# Tuning a minibinder against a DUF748 protein

The target, from a DUF748 domain-containing protein of Campylobacter concisus: LDVSAKIKLNDTNLPKYFAYAKPFLEASLASGQMSADAQLHYAKDIKADAKVSIKDIRLNGKKSEKLIAFKSLDLEKISFAKNDLAISGVGLNSPFIKAHLSKERKFNLSQIVKEDKNKAKTEAKPESKKAASKKDDELKFSVKNFSLKNGEVDFSDASLFMPFATTISKLNG

The starting 64-residue minibinder: GRYFNFDAEVIYSYPDADDGRYRRITKTYDVVIVVDDDDDDDVFKSLFLFFFNVMRPYFYYRRQ

In silico complex, binder last:
Amino acid sequence: LDVSAKIKLNDTNLPKYFAYAKPFLEASLASGQMSADAQLHYAKDIKADAKVSIKDIRLNGKKSEKLIAFKSLDLEKISFAKNDLAISGVGLNSPFIKAHLSKERKFNLSQIVKEDKNKAKTEAKPESKKAASKKDDELKFSVKNFSLKNGEVDFSDASLFMPFATTISKLNG
Amino acid sequence: GRYFNFDAEVIYSYPDADDGRYRRITKTYDVVIVVDDDDDDDVFKSLFLFFFNVMRPYFYYRRQ
């Protein structure tokens, strides 16, 4: 059995499809386009190669407040084979994140996800999978090259008696 | 080890407890972060270490 497939997306308008995610989010996607070029091969093993470009992302919270944005995110030479996901290059241009801790000590970014009525695993996922993995079921993930240009983080903490704020700007890495 | 170089401009804003006026302190960072060359999460580790370093004044301020 030998199956091949090619997938190509050109500047697909992501907000058009955001309606499927909206019931689960306290946020709105105001802009974004996705391009992708992927090849899938199935013979003895599954293999995939892809290139993905996402441009002009702006995710808004309440009252159209900018929460997450970037000019471009480029994933170059994504390769998957034998449970090994390798990305040869990640480029992130002009990312922006707004983080705010309210007086009630509620973090704005954690409030993007609406409360899950189905008792999904909500808190166990984020940290513990970094510690150690078993070889038999292990997914490998690596990024060879990473670049970050002109990043910005706006942080504020209103839970303190006297509020604190930090702006990280012109972040390059 | 693997080397990551980060540079950024950071502004810290907080009210002064003594006179109530806001202080704005600007600091420029140009740092090299070295992590083990294990391929699994070295990019994420370097970003975490950078942000932890930059946020150190906030952690001190919060504990006051």
């Amino acid at each position: 059995l030998d199956v091949s497939a090619k997938i190509k997306l050109n500047d697909t308008n992501l907000p058009k499809y955001f309606a499927y995610a909206k019931p689960f989010l306290e946020a709105s996607l105001a802009s974004g386009q996705m391009s992708a070029d992927a090849q899938l091969h199935y013979a003895k093993d599954i293999k995939a190669d892809a290139k993905v470009s996402i441009k002009d992302i702006r995710l808004n919270g309440k009252k159209s407040e900018k929460l997450i944005a970037f000019k471009s995110l480029d994933l170059e030479k994504i390769s998957f084979a034998k449970n090994d996901l390798a990305i040869s290059g990640v480029g992130l241009n002009s990312p922006f994140i707004k983080a705010h801790l309210s007086k009630e000590r509620k973090f704005n970014l954690s409030q993007i996800v609406k409360e899950d009525k189905n008792k999904a695993k909500t808190e166990a996922k984020p940290e513990s999978k970094k510690a150690a993995s078993k070889k038999d079921d292990e997914l490998k993930f690596s990024v060879k090259n990473f670049s970050l240009k002109n990043g910005e983080v706006d942080f504020s903490d209103a839970s303190l008696f006297m509020p604190f704020a930090t702006t990280i700007s012109k972040l390059n890495g | 080890g693997r080397y990551f170089n980060f540079d950024a401009e950071v502004i810290y804003s907080y009210p002064d407890a003594d006179d109530g006026r806001y202080r704005r302190i600007t600091k420029t960072y140009d740092v090299v972060i070295v992590v083990d060359d294990d391929d699994d999460d070295d990019v994420f580790k370097s970003l975490f270490l950078f942000f932890f370093n930059v946020m150190r004044p906030y952690f001190y301020y919060r504990r006051q």

The site consists mostly of β-strands. The binder's first strand pairs with the target backbone from Ala165 to Asn172, while its helix covers hydrophobic target residues including Phe146, Phe155 and Ile168. Every residue numbered above 100 here is the target's; the rest are the binder's.

All structures and outcomes are computational predictions, not assay results. Each design is made from, and compared with, the best so far, called the reference.

## 1. P15T

What does threonine do in place of Pro15, on the binder's first strand?

Result: The modelled interaction gets stronger, and P15T is kept. Proline touched target Met162 and Pro163; threonine retains only Met162, while binder Glu9 now leans against target Lys170. Threonine may simply suit a strand better.

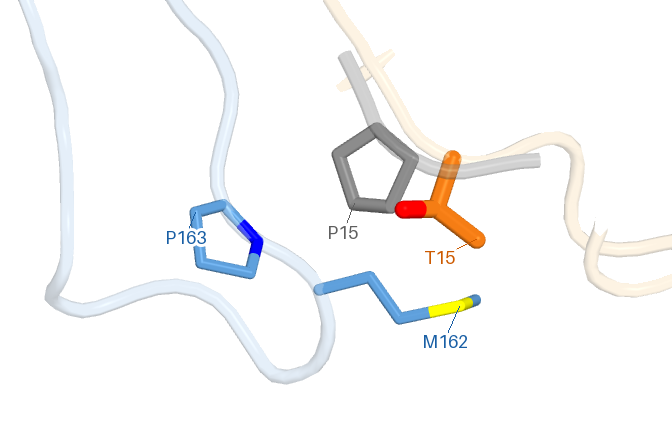
P15T, with the old side chain gray, the new one orange, and target Met162 and Pro163 blue. Each close-up shows one of several predicted models, with close polar atoms joined by dashes; the text goes by what most predictions agree on, which may be fewer bonds.

## 2. Y61A and R62K

How does the helix respond to alanine at 61 and lysine at 62?

Result: The pair is expected to hurt and is dropped. Tyr61 touched target Leu160, Met162 and Phe164 and hydrogen-bonded to the Met162 backbone; alanine reaches only Phe164. Lysine preserves arginine's contact with Leu160, making the missing ring the likelier cause.

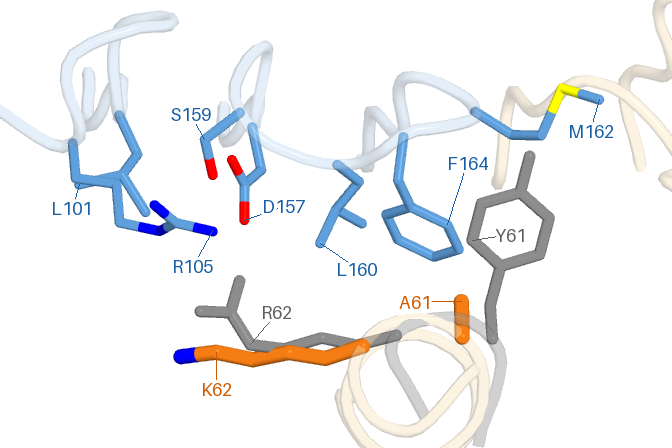
Y61A and R62K near target Asp157, Leu160, Met162 and Phe164.

## 3. M55A

What if Met55, in the helix, shrinks to alanine?

Result: The modelled interaction gets weaker, so methionine stays. It rested on target Phe155 and Thr166, whereas alanine makes no lasting contact, probably leaving a gap. Binder Glu9 also stops packing against Lys170.

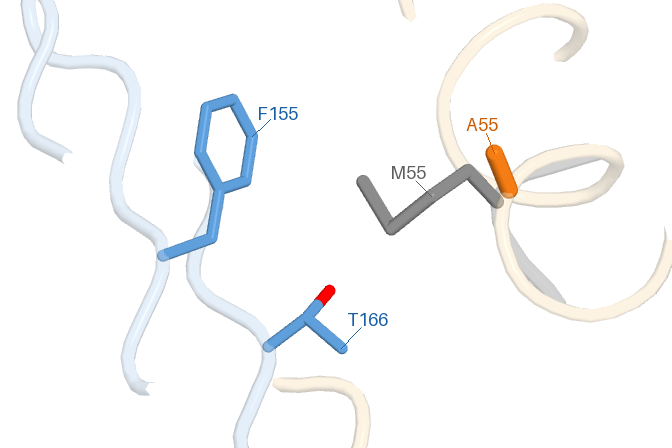
M55A beside target Phe155 and Thr166.

## 4. E9D and S13R

What follows from a shorter acid at strand position 9 and arginine at 13?

Result: These substitutions are expected to help, and both join the reference. Asp9 keeps the backbone pairing with target Ser169 and the salt bridge to Lys170, but gives up another Ser169 hydrogen bond and the packing against Lys170. Arg13 still pairs with Ala165, now also lying against it and hydrogen-bonding to Thr167. Arginine's reach may explain the gain, though neither substitution is tested alone.

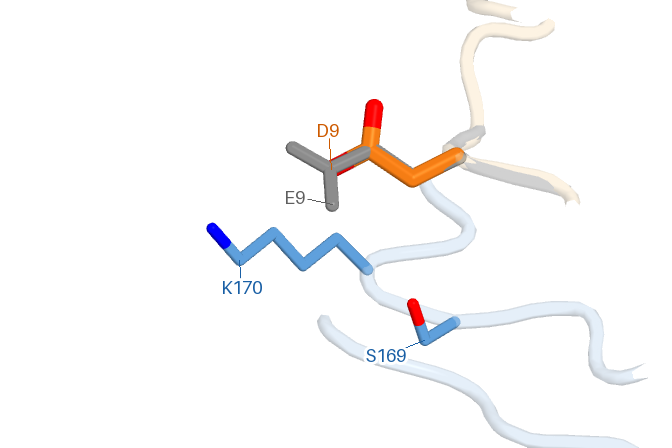
E9D beside target Ser169 and Lys170.

## 5. A8V and Y12R

How do valine at 8 and arginine at 12 affect the strand?

Result: The modelled interaction gets much weaker, with no reliable placement of the binder, and the reference stands. Ala8 sat against target Leu171, and Tyr12 against Phe164 and Thr166. Crowding at 8 or charge beside Phe164 could be responsible.

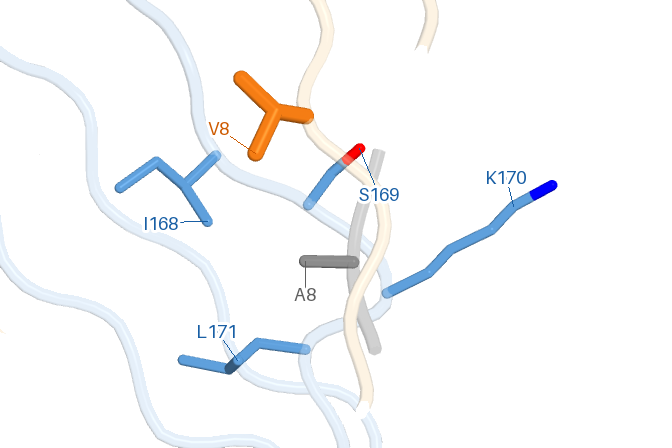
A8V overlaid on the reference pose, with target Ile168 through Leu171.

## 6. V10L

What happens when the strand's Val10 grows to leucine?

Result: This is expected to hurt greatly, and valine stays. Leucine still touches target Ile168, but binder Phe51 loses Leu171, even as Arg62 gains a salt bridge to Asp157. Compact, β-branched valine may fit this space and favor the strand in ways leucine cannot.

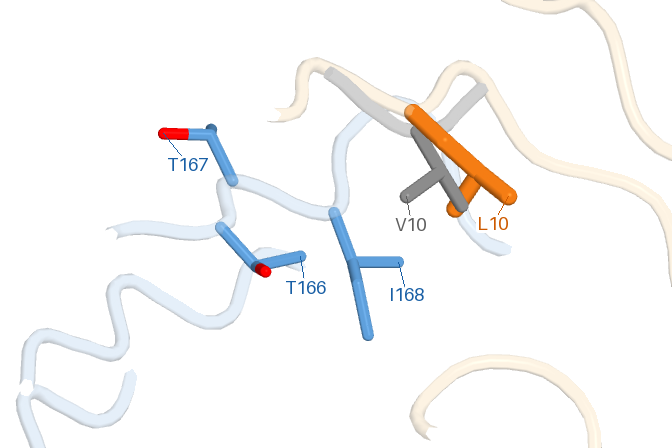
V10L beside target Thr166, Thr167 and Ile168.

## 7. A8Y, D40Q and M55H

What comes of tyrosine in the strand, with glutamine and histidine in the helix?

Result: The modelled interaction gets far weaker, leaving the binding geometry uncertain; nothing is kept. Ala8 met target Leu171, Asp40 met Phe141 and Ser142, and Met55 met Phe155 and Thr166. Tyrosine may be too bulky, or histidine too polar, for its position.

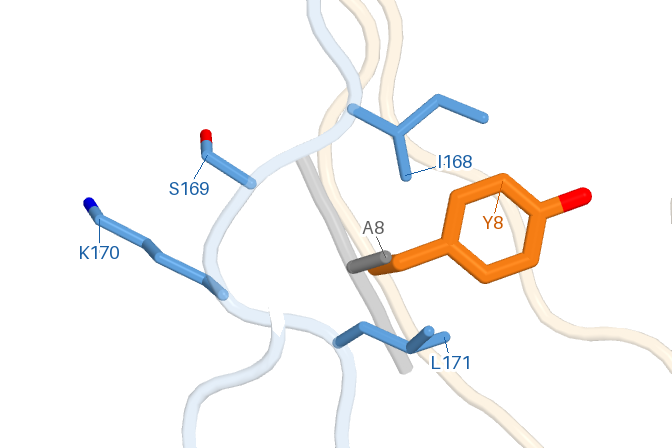
A8Y with target Ile168 through Leu171.

## 8. A8F, V10K and R62W

How does the binder fare with aromatics at 8 and 62 and lysine at 10?

Result: The combination is expected to hurt badly and is discarded. No dependable complex emerges. The original residues touched target Leu171 (Ala8), Ile168 (Val10) and Leu160 (Arg62). Although tryptophan removes a positive charge near target Arg105, bulk at 8 and charge against Ile168 plausibly outweigh any relief.

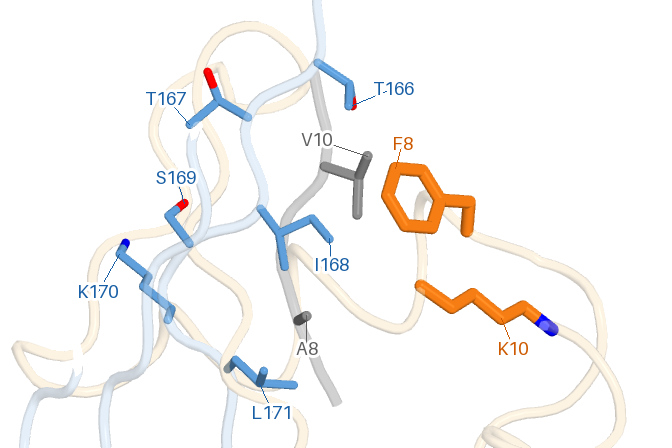
A8F and V10K overlaid on the reference pose, with target Thr166 through Leu171.

## 9. N5T, V31D and V43P

What about threonine in the first strand, aspartate in the second and proline in the helix?

Result: The modelled interaction gets much weaker, and the reference holds. The binder shifts: Thr5 takes over backbone pairing with target Asn172 from Asp7, and Phe4 replaces Phe6 against Gly173. Position 31 stays off the interface. Pro43 retains valine's contacts with Val143 and Phe146 but, lacking a backbone NH, may disturb the helix.

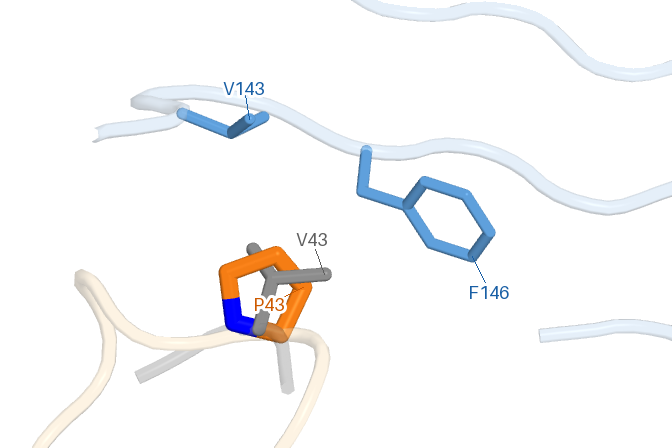
V43P beside target Val143 and Phe146.

## 10. V10N and L47M

What do asparagine in the strand and methionine in the helix bring?

Result: They are expected to hurt severely, and neither is retained. Val10 covered target Ile168 and Leu47 covered Phe146, but this design cannot be placed with confidence. A polar amide facing isoleucine is the likelier culprit.

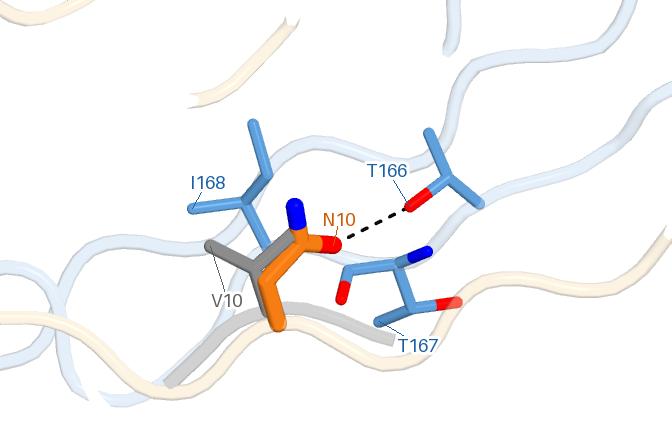
V10N with target Thr166, Thr167 and Ile168.

## 11. D9R and Y14D

What if the strand carries arginine at 9 and aspartate at 14?

Result: The modelled interaction gets far weaker, without a trustworthy pose, so both are dropped. Asp9 formed a salt bridge with target Lys170, which arginine would probably repel. Tyr14 lay against Phe164, an unlikely partner for aspartate.

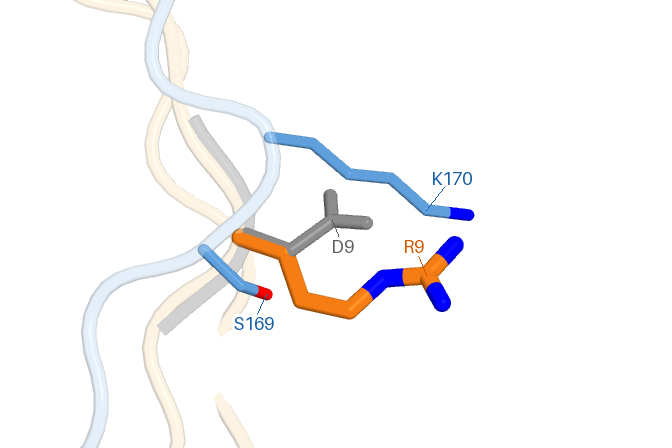
D9R with target Ser169 and Lys170.

## 12. V10Y, Y14F and F50M

How does redistributing aromatic side chains across strand and helix turn out?

Result: It is expected to hurt greatly, and the reference is unchanged. Val10, Tyr14 and Phe50 contacted target Ile168, Phe164 and Leu171, respectively; the new arrangement is too uncertain to read. Given V10L, an oversized residue at 10 is a reasonable suspect.

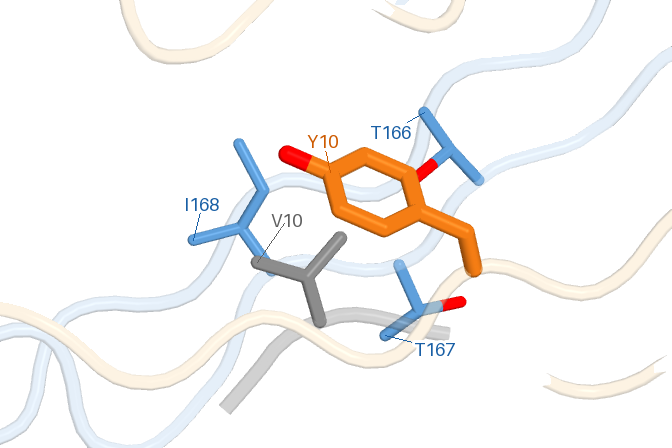
V10Y overlaid on the reference pose, with target Thr166 through Ile168.

## 13. D9E, R13I and P57Y

What happens when glutamate returns to 9, alongside isoleucine at 13 and tyrosine at helix position 57?

Result: The modelled interaction gets much weaker, and the design is set aside. Glu9 recovers its earlier contacts with target Ser169 and Lys170. Ile13 keeps Ala165 but loses the Thr167 hydrogen bond, and Tyr57 lacks proline's glancing contact with Phe164. The missing bond may matter, but the contacts hardly explain so large a decline.

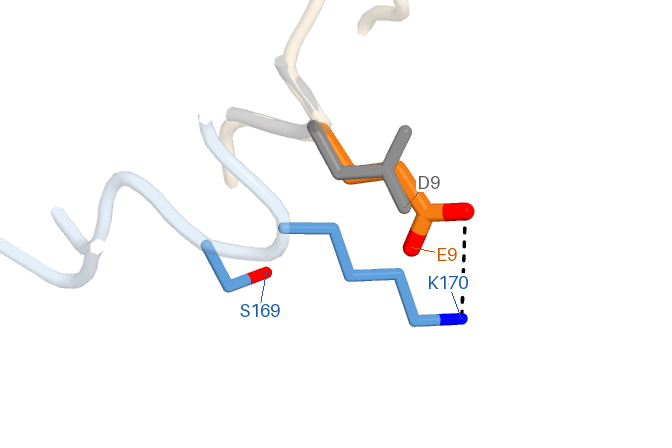
D9E beside target Ser169 and Lys170.

## 14. D9E, D40E and Y58V

What is the effect of lengthening both acids and putting valine at helix position 58?

Result: This is expected to hurt badly; none is carried forward. Glu9 preserves the Lys170 salt bridge, while Glu40 trades target Phe141 and Ser142 for Lys140. Val58 keeps Phe164 but loses Phe155 and Asp157, including the hydrogen bond to the latter, plausibly the main cost.

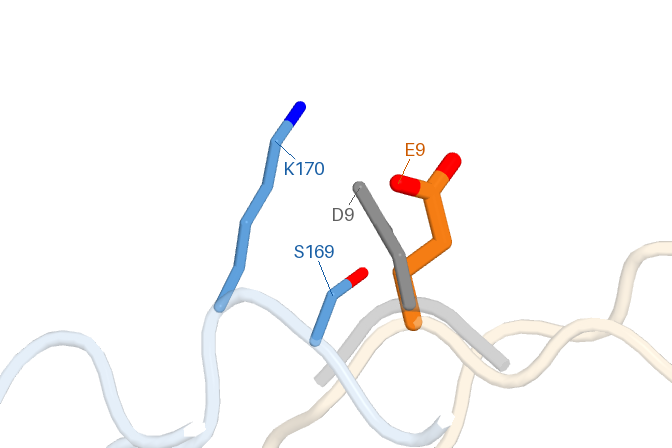
D9E with target Ser169 and Lys170.

## 15. A17L, D40G and D42A

What about leucine in a loop, with glycine and alanine replacing helix aspartates?

Result: The modelled interaction gets stronger, making this the reference. Where Asp40 rested against target Phe141 and Ser142, Gly40 makes a backbone-to-backbone hydrogen bond with Phe141. Leu17 grazes Met162, and position 42 remains out of contact. Binder Arg2 gains a hydrogen bond to the Val143 backbone, although Leu47 loses Phe146 and Tyr61 loses its bond to Met162. Glycine may permit a closer approach, but its contribution is not isolated.

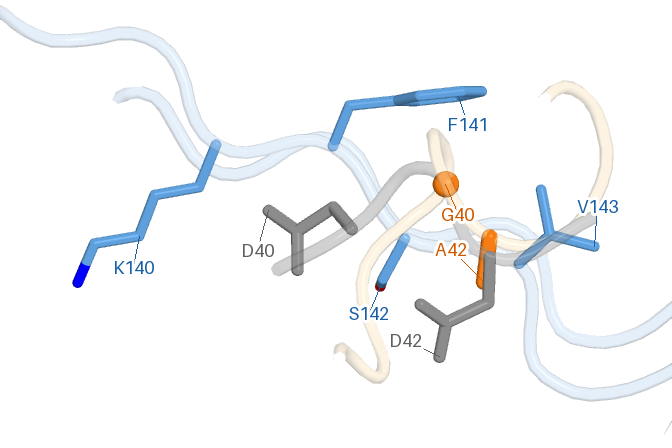
D40G and D42A near target Lys140 through Val143.

## 16. D9T, V43L and Y61L

How do threonine in the strand and leucines in the helix perform?

Result: They are expected to hurt greatly and are not adopted. Thr9 pairs with target Ser169 but forfeits the Lys170 salt bridge. Leu43 keeps Phe146 but loses Val143, as does Arg2, and Leu61 exchanges Leu160 for Met162. New contacts from Leu17, Tyr58 and Arg62 to the target's Ser159–Phe161 loop apparently cannot compensate.

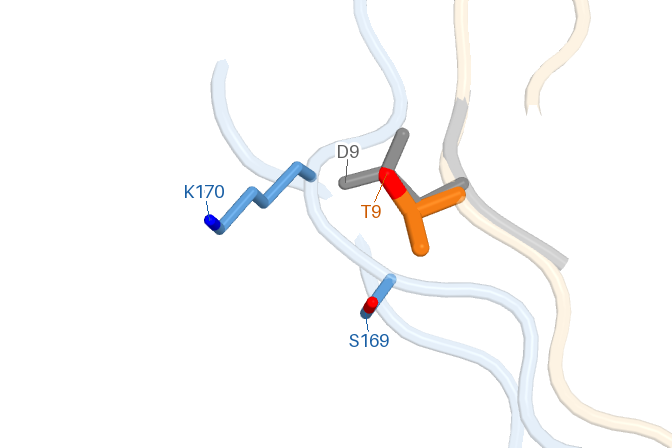
D9T beside target Ser169 and Lys170.

## What this target wants

Design 15 is the best overall: GRYFNFDADVIYRYTDLDDGRYRRITKTYDVVIVVDDDDGDAVFKSLFLFFFNVMRPYFYYRRQ

It carries E9D, S13R, P15T, A17L, D40G and D42A. Its modelled interaction is far stronger than the starting design's, and its interface is confidently predicted.

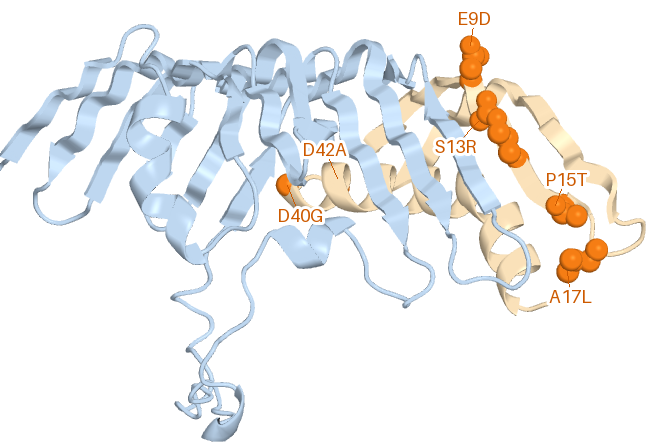
The final complex, with the target pale blue, the binder pale orange and side chains differing from the start as orange spheres.

The predictions favor a binder strand that pairs with the target backbone through positions 7, 9, 11 and 13. Along it, they prefer aspartate at 9 opposite target Lys170, arginine at 13 reaching Thr167, and threonine over proline at 15. The intervening side chains do the packing: small Ala8 against Leu171, Val10 against Ile168, and aromatic Tyr12 and Tyr14 against Phe164.

In the helix, the favored design sets Gly40 beside target Phe141, Val43 against Val143 and Phe146, and hydrophobic Phe50, Phe51 and Val54 over the Ile168 and Leu171 patch. A long nonpolar Met55 reaches Phe155, while Tyr58, Tyr61 and Arg62 together engage Asp157, Leu160 and Phe164.

The clearest predicted penalties, from single substitutions, come from enlarging Val10 and truncating Met55. Combined substitutions also argue, less directly, against bulk at 8, polarity at 10, charge at 12 or 14, losing the acid at 9, and replacing Val43, Tyr58 or Tyr61.